Client: The site on this molecular chaperone DnaJ family protein, from the Rhizobium/Agrobacterium group, is largely helical and mixes hydrophobic side chains with charges of both signs. How can a nanobody cover the greasy parts without leaving buried charges unpaired?

The target is: MDLQRRKLKVLEAKAFETLDLSPDATPEEIRSRYKQRLKMHHPDANHGERNSEDELRASIDAHKILKLNGFC

The starting nanobody is: QVQLVESGGGLVQPRGSLRLSCAASGFTVEDYVTSWYRQAPGKEREMVSTIYPEDDDTNYSDSVKGRFTISRDNAKNTVYLHMNSLKPEDTAVYYCNAYGTTENPWGQGTQVTVSS

The predicted pose of the binder on its target:
Amino acid sequence: MDLQRRKLKVLEAKAFETLDLSPDATPEEIRSRYKQRLKMHHPDANHGERNSEDELRASIDAHKILKLNGFC
Amino acid sequence: QVQLVESGGGLVQPRGSLRLSCAASGFTVEDYVTSWYRQAPGKEREMVSTIYPEDDDTNYSDSVKGRFTISRDNAKNTVYLHMNSLKPEDTAVYYCNAYGTTENPWGQGTQVTVSS
């Protein structure tokens, strides 16, 4: 049974949305997009952007939800 | 309780080396973005180096690239900054910070002084 095909919980759906991924994303795609978002929102990459820390935290939280629930 | 503790600072001659340690407790440092920053008197805090979760991808400011190396020892829950070819311009208080926890903890800082 493909776990990615089961009905998503609200938090799982929000996690995929946060990472801008389809729920059909492979574990490798999730890890790659996660790393991309961390680099994009790190203060060094965004020099003075006000919400970079919030976006970085959201990306980490989304990844934790997906990892905890077996998507990556 | 989440905490970061820096150590390893000191007085060093130009072109010398130091290793700074950032020991984490209350969270698994490998899951978060850990950065070293520094702040010299009268200057804004600046990023020095960053290590990213899981695959140990790293980034460095131009001022330290080629001289400093960040690394992580997951078994010790510790991030290191290996500083080589030190210059007087590297004199600062060095801080580590973890991004992505609720607290985004900072350490207390460790002083690095490079004197001629």
């Amino acid at each position: 049974m493909d776990l990615q095909r089961r009905k998503l919980k609200v938090l799982e759906a929000k996690a995929f949305e946060t990472l801008d991924l389809s729920p059909d994303a492979t574990p490798e795609e999730i890890r790659s997009r996660y790393k991309q978002r961390l680099k994009m929102h790190h203060p060094d990459a965004n020099h003075g952007e006000r919400n970079s820390e919030d976006e970085l935290r959201a990306s980490i939280d989304a990844h934790k939800i997906l990892k905890l629930n077996g998507f990556c | 309780q989440v905490q970061l503790v820096e150590s390893g600072g000191g007085l060093v001659q130009p072109r010398g080396s130091l290793r700074l340690s950032c020991a984490a407790s209350g969270f698994t440092v490998e899951d978060y973005v850990t950065s070293w920053y520094r702040q010299a008197p009268g200057k804004e805090r600046e990023m020095v180096s960053t290590i990213y979760p899981e695959d140990d991808d790293t980034n460095y400011s131009d001022s330290v690239k080629g001289r400093f190396t960040i690394s992580r020892d997951n078994a010790k829950n510790t991030v290191y900054l290996h500083m080589n070819s030190l210059k007087p311009e590297d004199t600062a208080v060095y801080y580590c910070n973890a991004y992505g926890t609720t607290e985004n903890p900072w350490g207390q800082g460790t002083q690095v002084t490079v004197s001629s």

Consultant: We can follow that edit by edit, comparing each variant with the parent sequence, meaning the best design so far. All structures and binding outcomes here come from computation rather than measurement. Numbering runs sequentially along each chain, without an antibody scheme. The starting nanobody has no reliably predicted placement on the target.

Client: The first step is Y52N, in the binder's CDR2 loop. What happens?

Consultant: It is predicted to bind worse. A small amide replaces a broad aromatic ring, but neither version docks convincingly, so I cannot point to a lost contact. Y52 stays.

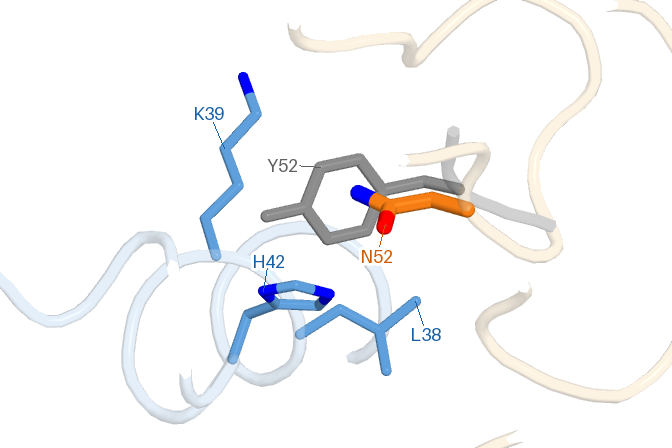
Binder edit Y52N, with the old side chain in gray, the new one in orange, and target L38, K39 and H42 in blue. Only one of the repeated predictions is pictured each time, with dashes for its possible hydrogen bonds; the text counts only contacts that most of the models share.

Client: What about Y52F at the same position?

Consultant: Predicted binding is about the same. Phenylalanine keeps the ring and drops the hydroxyl, suggesting that the hydroxyl adds little. The placement remains uncertain, and the edit is not kept.

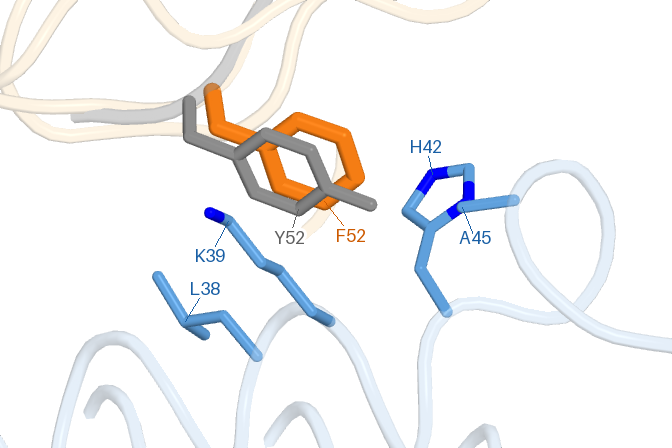
Binder edit Y52F with target L38, K39, H42 and A45.

Client: And N104Y, in CDR3?

Consultant: That leaves predicted binding essentially unchanged. Trading an amide for a large aromatic group here does not settle the nanobody onto the target, so the parent sequence stands.

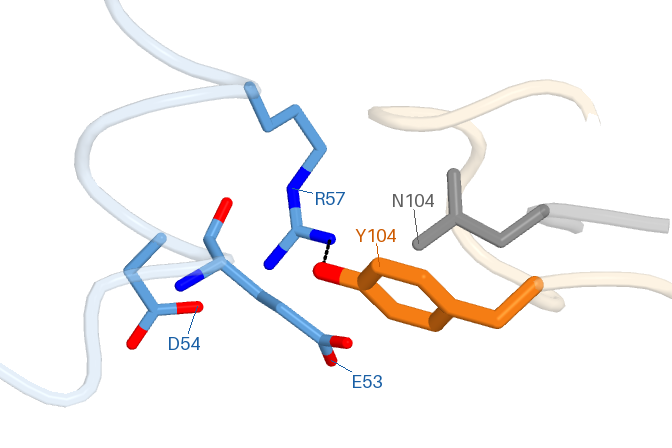
Binder edit N104Y with target E53, D54 and R57.

Client: How does Y52W/Y99D fare, changing CDR2 and CDR3 together?

Consultant: The pair is predicted to bind worse and is dropped. One edit enlarges a ring, while the other replaces a ring with a negative charge. With two changes and no trustworthy geometry, I cannot blame either individually.

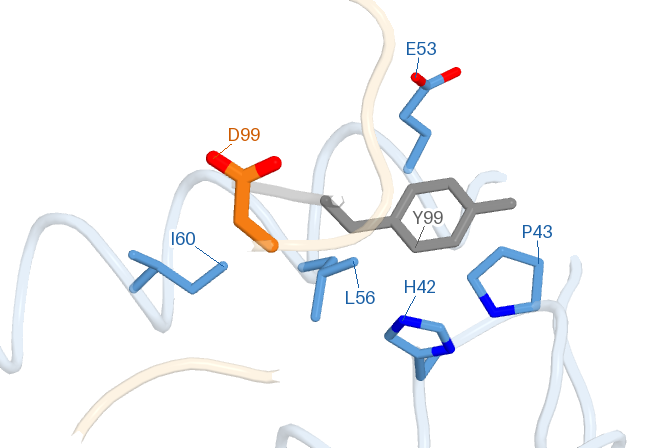
The binder's Y99D edit with target H42, P43, E53, L56 and I60.

Client: What does G100W do in CDR3?

Consultant: This variant is predicted to bind worse. Glycine allows backbone shapes that other residues resist, and tryptophan needs much more room. Either could matter, though no dependable structure tells them apart.

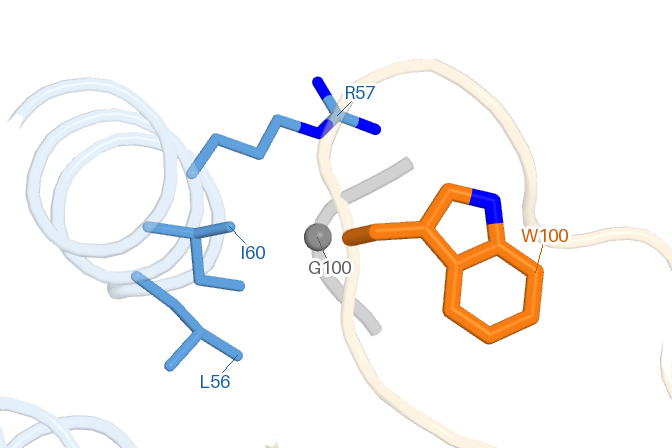
Binder edit G100W with target L56, R57 and I60.

Client: Over in CDR1, what comes of V33H?

Consultant: Worse binding is predicted, so valine remains. Histidine is larger and more polar, and a compact hydrophobic residue may suit this position better. That is an inference from chemistry, since the docking is unresolved.

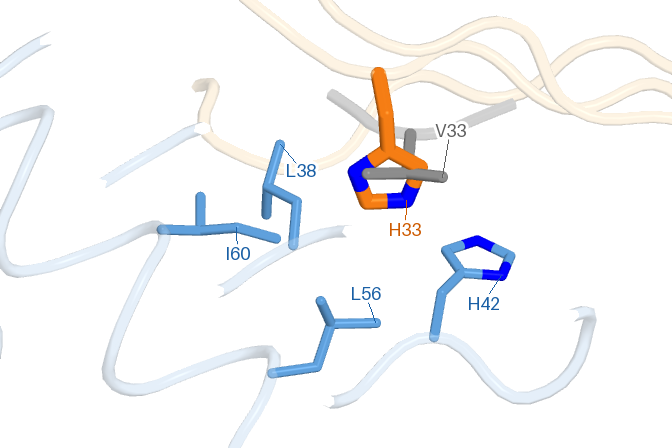
Binder edit V33H with target L38, H42, L56 and I60.

Client: Back in CDR2, how about Y52A?

Consultant: With alanine, the nanobody is predicted to bind worse. Only a methyl group remains of the side chain. No contacts can be assigned, but alongside Y52N and Y52F, this suggests that the ring is useful.

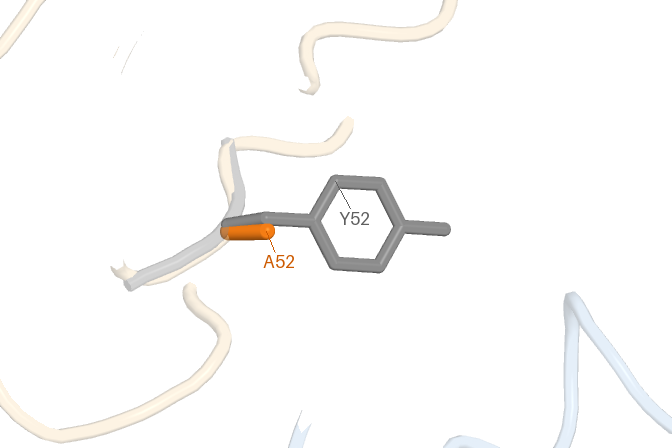
Binder edit Y52A, with the old binder laid onto the new pose and no target residue near enough to draw.

Client: And Y52Q?

Consultant: It too is predicted to bind worse. Glutamine reaches farther than asparagine, yet length apparently cannot replace a flat aromatic surface. The binding geometry is still unclear, and tyrosine is retained.

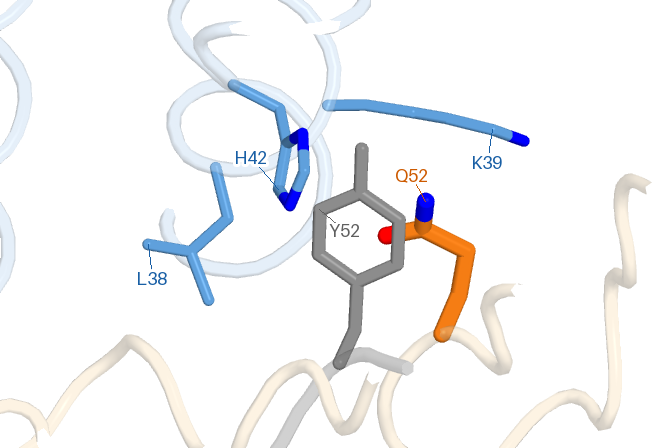
Binder edit Y52Q with target L38, K39 and H42.

Client: What is the effect of S35K, in CDR1?

Consultant: The prediction is for worse binding. A long, positively charged lysine may be hard to accommodate where a small serine sits, although the modelled complex is too uncertain to establish a clash.

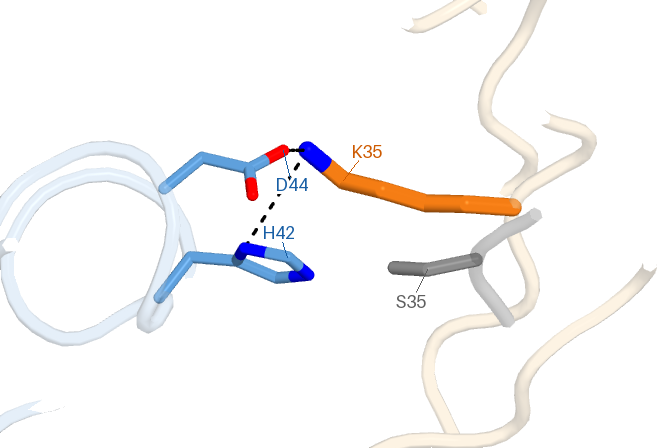
Binder edit S35K with target H42 and D44.

Client: How does E54D, in CDR2, compare?

Consultant: It is predicted to bind about as well as the parent sequence and is not adopted. The side chain shortens by one carbon and keeps its negative charge. Neither acid gives a well-defined complex.

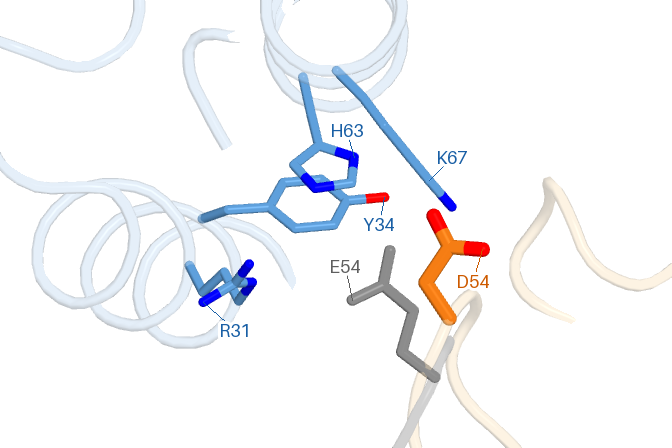
Binder edit E54D with target R31, Y34, H63 and K67.

Client: What about D57G in that loop?

Consultant: That design is predicted to bind worse, so aspartate stays. Glycine removes a carboxylate and loosens the backbone. Without a credible placement, I cannot say which change matters.

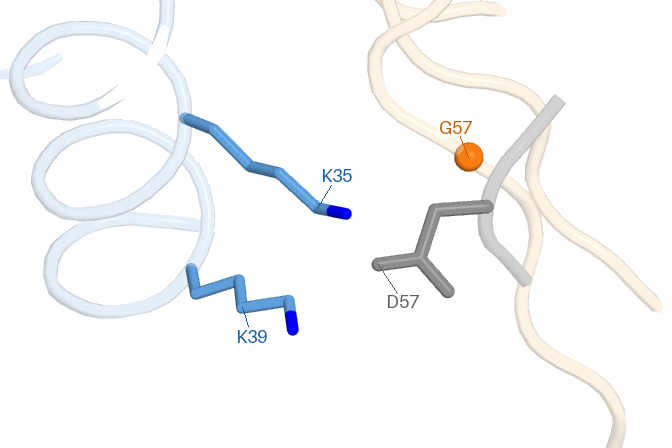
Binder edit D57G with target K35 and K39.

Client: And T101S, in CDR3?

Consultant: Predicted binding gets worse. Serine keeps the hydroxyl and loses a methyl group, and there are no reliable contacts to explain the result. The parent sequence is still the starting nanobody.

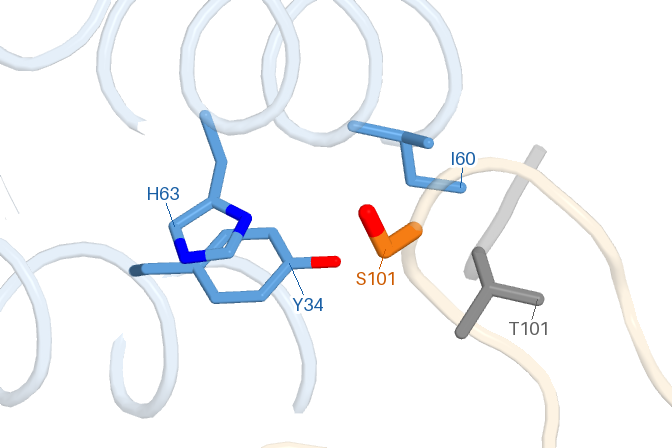
Binder edit T101S, with the old binder laid onto the new pose, and target Y34, I60 and H63.

Client: What happens with E54F/Y99R, in CDR2 and CDR3?

Consultant: This pair is predicted to bind better and becomes the parent sequence. Where the placement was uncertain, there are now defined contacts. Binder F54 rests against target R31 and Y34, while binder R99 lies along target H42 and L56 and forms a salt bridge with target E53.

Both make chemical sense. A phenyl ring can nestle against a tyrosine and the flat end of an arginine, and the binder's new arginine offers a hydrocarbon stem for packing and a positive tip for the acid. Because the edits arrive together, neither gets sole credit.

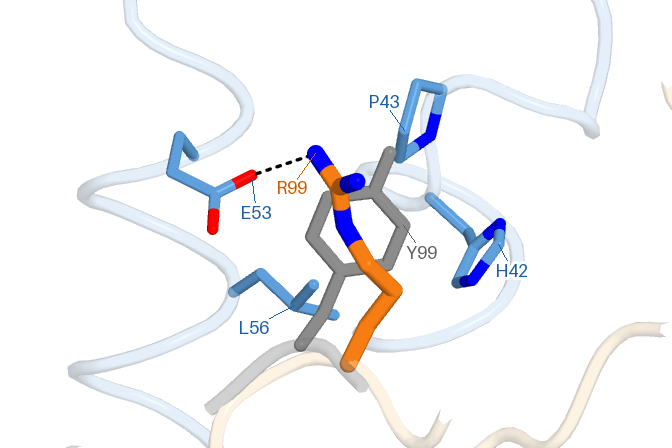
The binder's Y99R edit with target H42, P43, E53 and L56.

Client: On that background, what does Y52W do?

Consultant: It is predicted to bind far better and is carried forward. Binder Y52 touches target K35 and K39; W52 keeps both and extends to target L38, H42 and A45. Binder F54 also gains contact with target H63.

The larger indole probably spans the leucine and the hydrocarbon parts of the lysines more fully. That fits the earlier pattern, in which phenylalanine is tolerated while alanine and the amides fare worse. Tryptophan also appears in the unfavorable Y52W/Y99D pair, which casts suspicion on placing an acid near target E53, although the backgrounds differ.

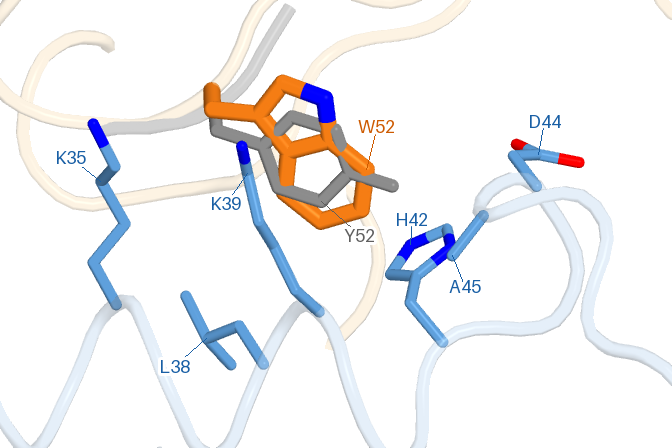
Binder edit Y52W with target K35, L38, K39, H42, D44 and A45.

Client: Next door in CDR2, how does P53L fare?

Consultant: Far worse binding is predicted, and proline stays. Binder P53 sits against target L38, whereas the leucine variant loses any dependable placement. Proline restricts the backbone and may hold the flanking W52 and F54 in position, which leucine's hydrophobicity would not replace.

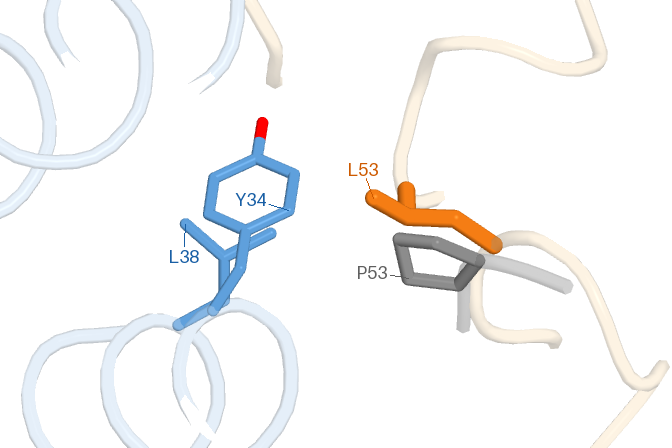
Binder edit P53L with target Y34 and L38.

Client: What about T101A, in CDR3?

Consultant: The alanine variant is predicted to bind better and becomes the parent sequence. Binder T101 only grazes target R57, and A101 has no consistent partner, so contacts do not explain the gain. Serine fares worse on the earlier background, which argues against simply crediting smaller size. Losing the hydroxyl may favor a useful loop shape, but that is conjecture.

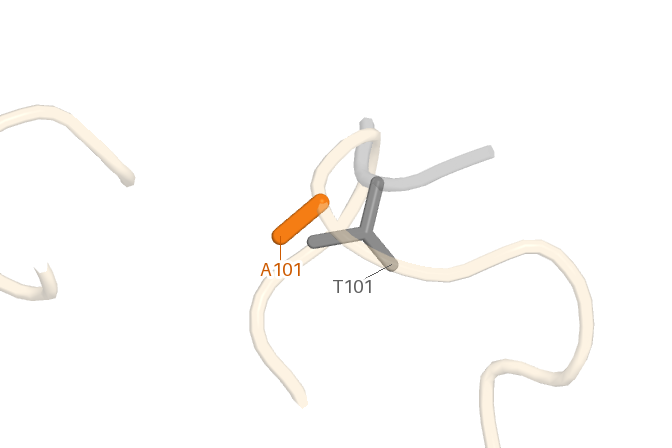
Binder edit T101A, with no target residue close enough to draw.

Client: How does F54M, in CDR2, turn out?

Consultant: It is predicted to bind far worse, so phenylalanine is retained. Binder F54 fits against target R31, Y34 and H63, and with methionine the complex is no longer well defined. Both residues are hydrophobic, so this patch seems to favor a rigid, flat ring over a flexible chain.

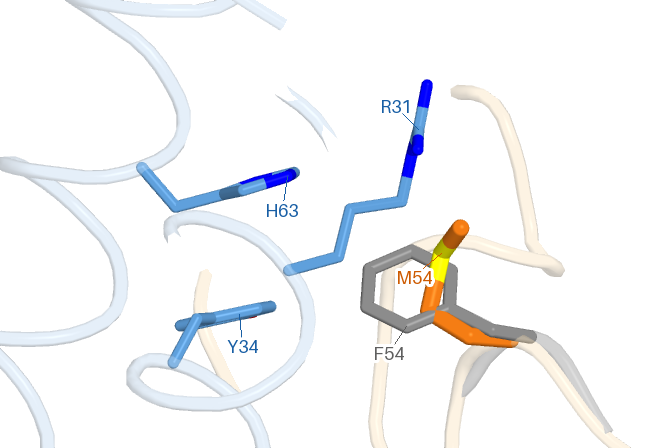
Binder edit F54M, with the variant laid onto the earlier design's pose, and target R31, Y34 and H63.

Client: And E30I, in CDR1?

Consultant: There is no appreciable change in predicted binding. Neither side chain keeps steady contact with the target, which may be why swapping an acid for a hydrophobic group matters little. Elsewhere, binder Y37 gains packing against target D44, and binder D57 against target K35, without a clear benefit. The edit is not kept.

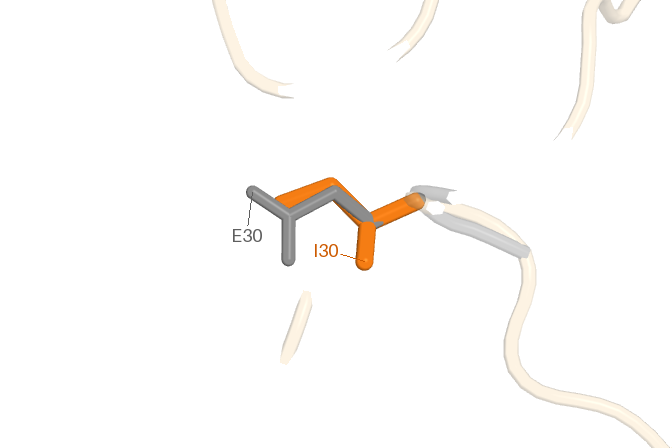
Binder edit E30I, with no target residue within drawing range.

Client: Which design is best overall?

Consultant: The one carrying Y52W/E54F/Y99R/T101A. It is predicted to bind far better than the start, with moderate confidence in the modelled interface.

Its sequence is: QVQLVESGGGLVQPRGSLRLSCAASGFTVEDYVTSWYRQAPGKEREMVSTIWPFDDDTNYSDSVKGRFTISRDNAKNTVYLHMNSLKPEDTAVYYCNARGATENPWGQGTQVTVSS

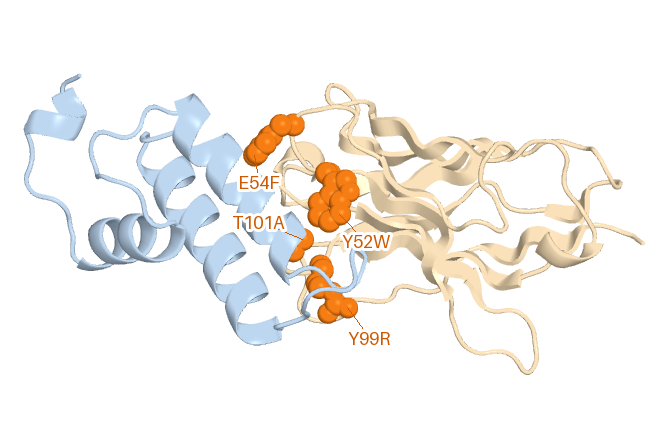
The whole final complex, with the target in pale blue, the binder in pale orange, and the side chains that differ from the start as orange spheres.

Client: So what does this target want from a binder?

Consultant: The predictions favor an aromatic CDR2 surface surrounded by complementary charges. Binder position 52 prefers tryptophan, covering target K35, L38, K39 and H42. Proline at binder 53 meets target L38, and phenylalanine at binder 54 meets target R31, Y34 and H63. In CDR3, arginine at binder 99 lies against target H42, P43 and L56 and pairs with target E53, though its contribution is never isolated. Alanine is favored at binder 101 without a steady contact.

Inherited residues complete the modelled interface. Binder V33 contacts target L38 and H42, and binder Y32 contacts target I60. The binder's acids form salt bridges with the target's lysines: D31 with K67, D55 with K35, and D57 with K35 and K39. From the binder's framework, Y37 hydrogen-bonds to target D44, and M47 rests against that same residue.

On the binder, the predictions argue against removing the ring at 52 or 54, the proline at 53 or the acid at 57. With less structural support, they also discourage histidine at 33, lysine at 35, tryptophan at 100, serine at 101 and possibly an acid at 99. What they favor is broad, firmly held rings over the target's helical surface, with opposite charges meeting the charged residues around them.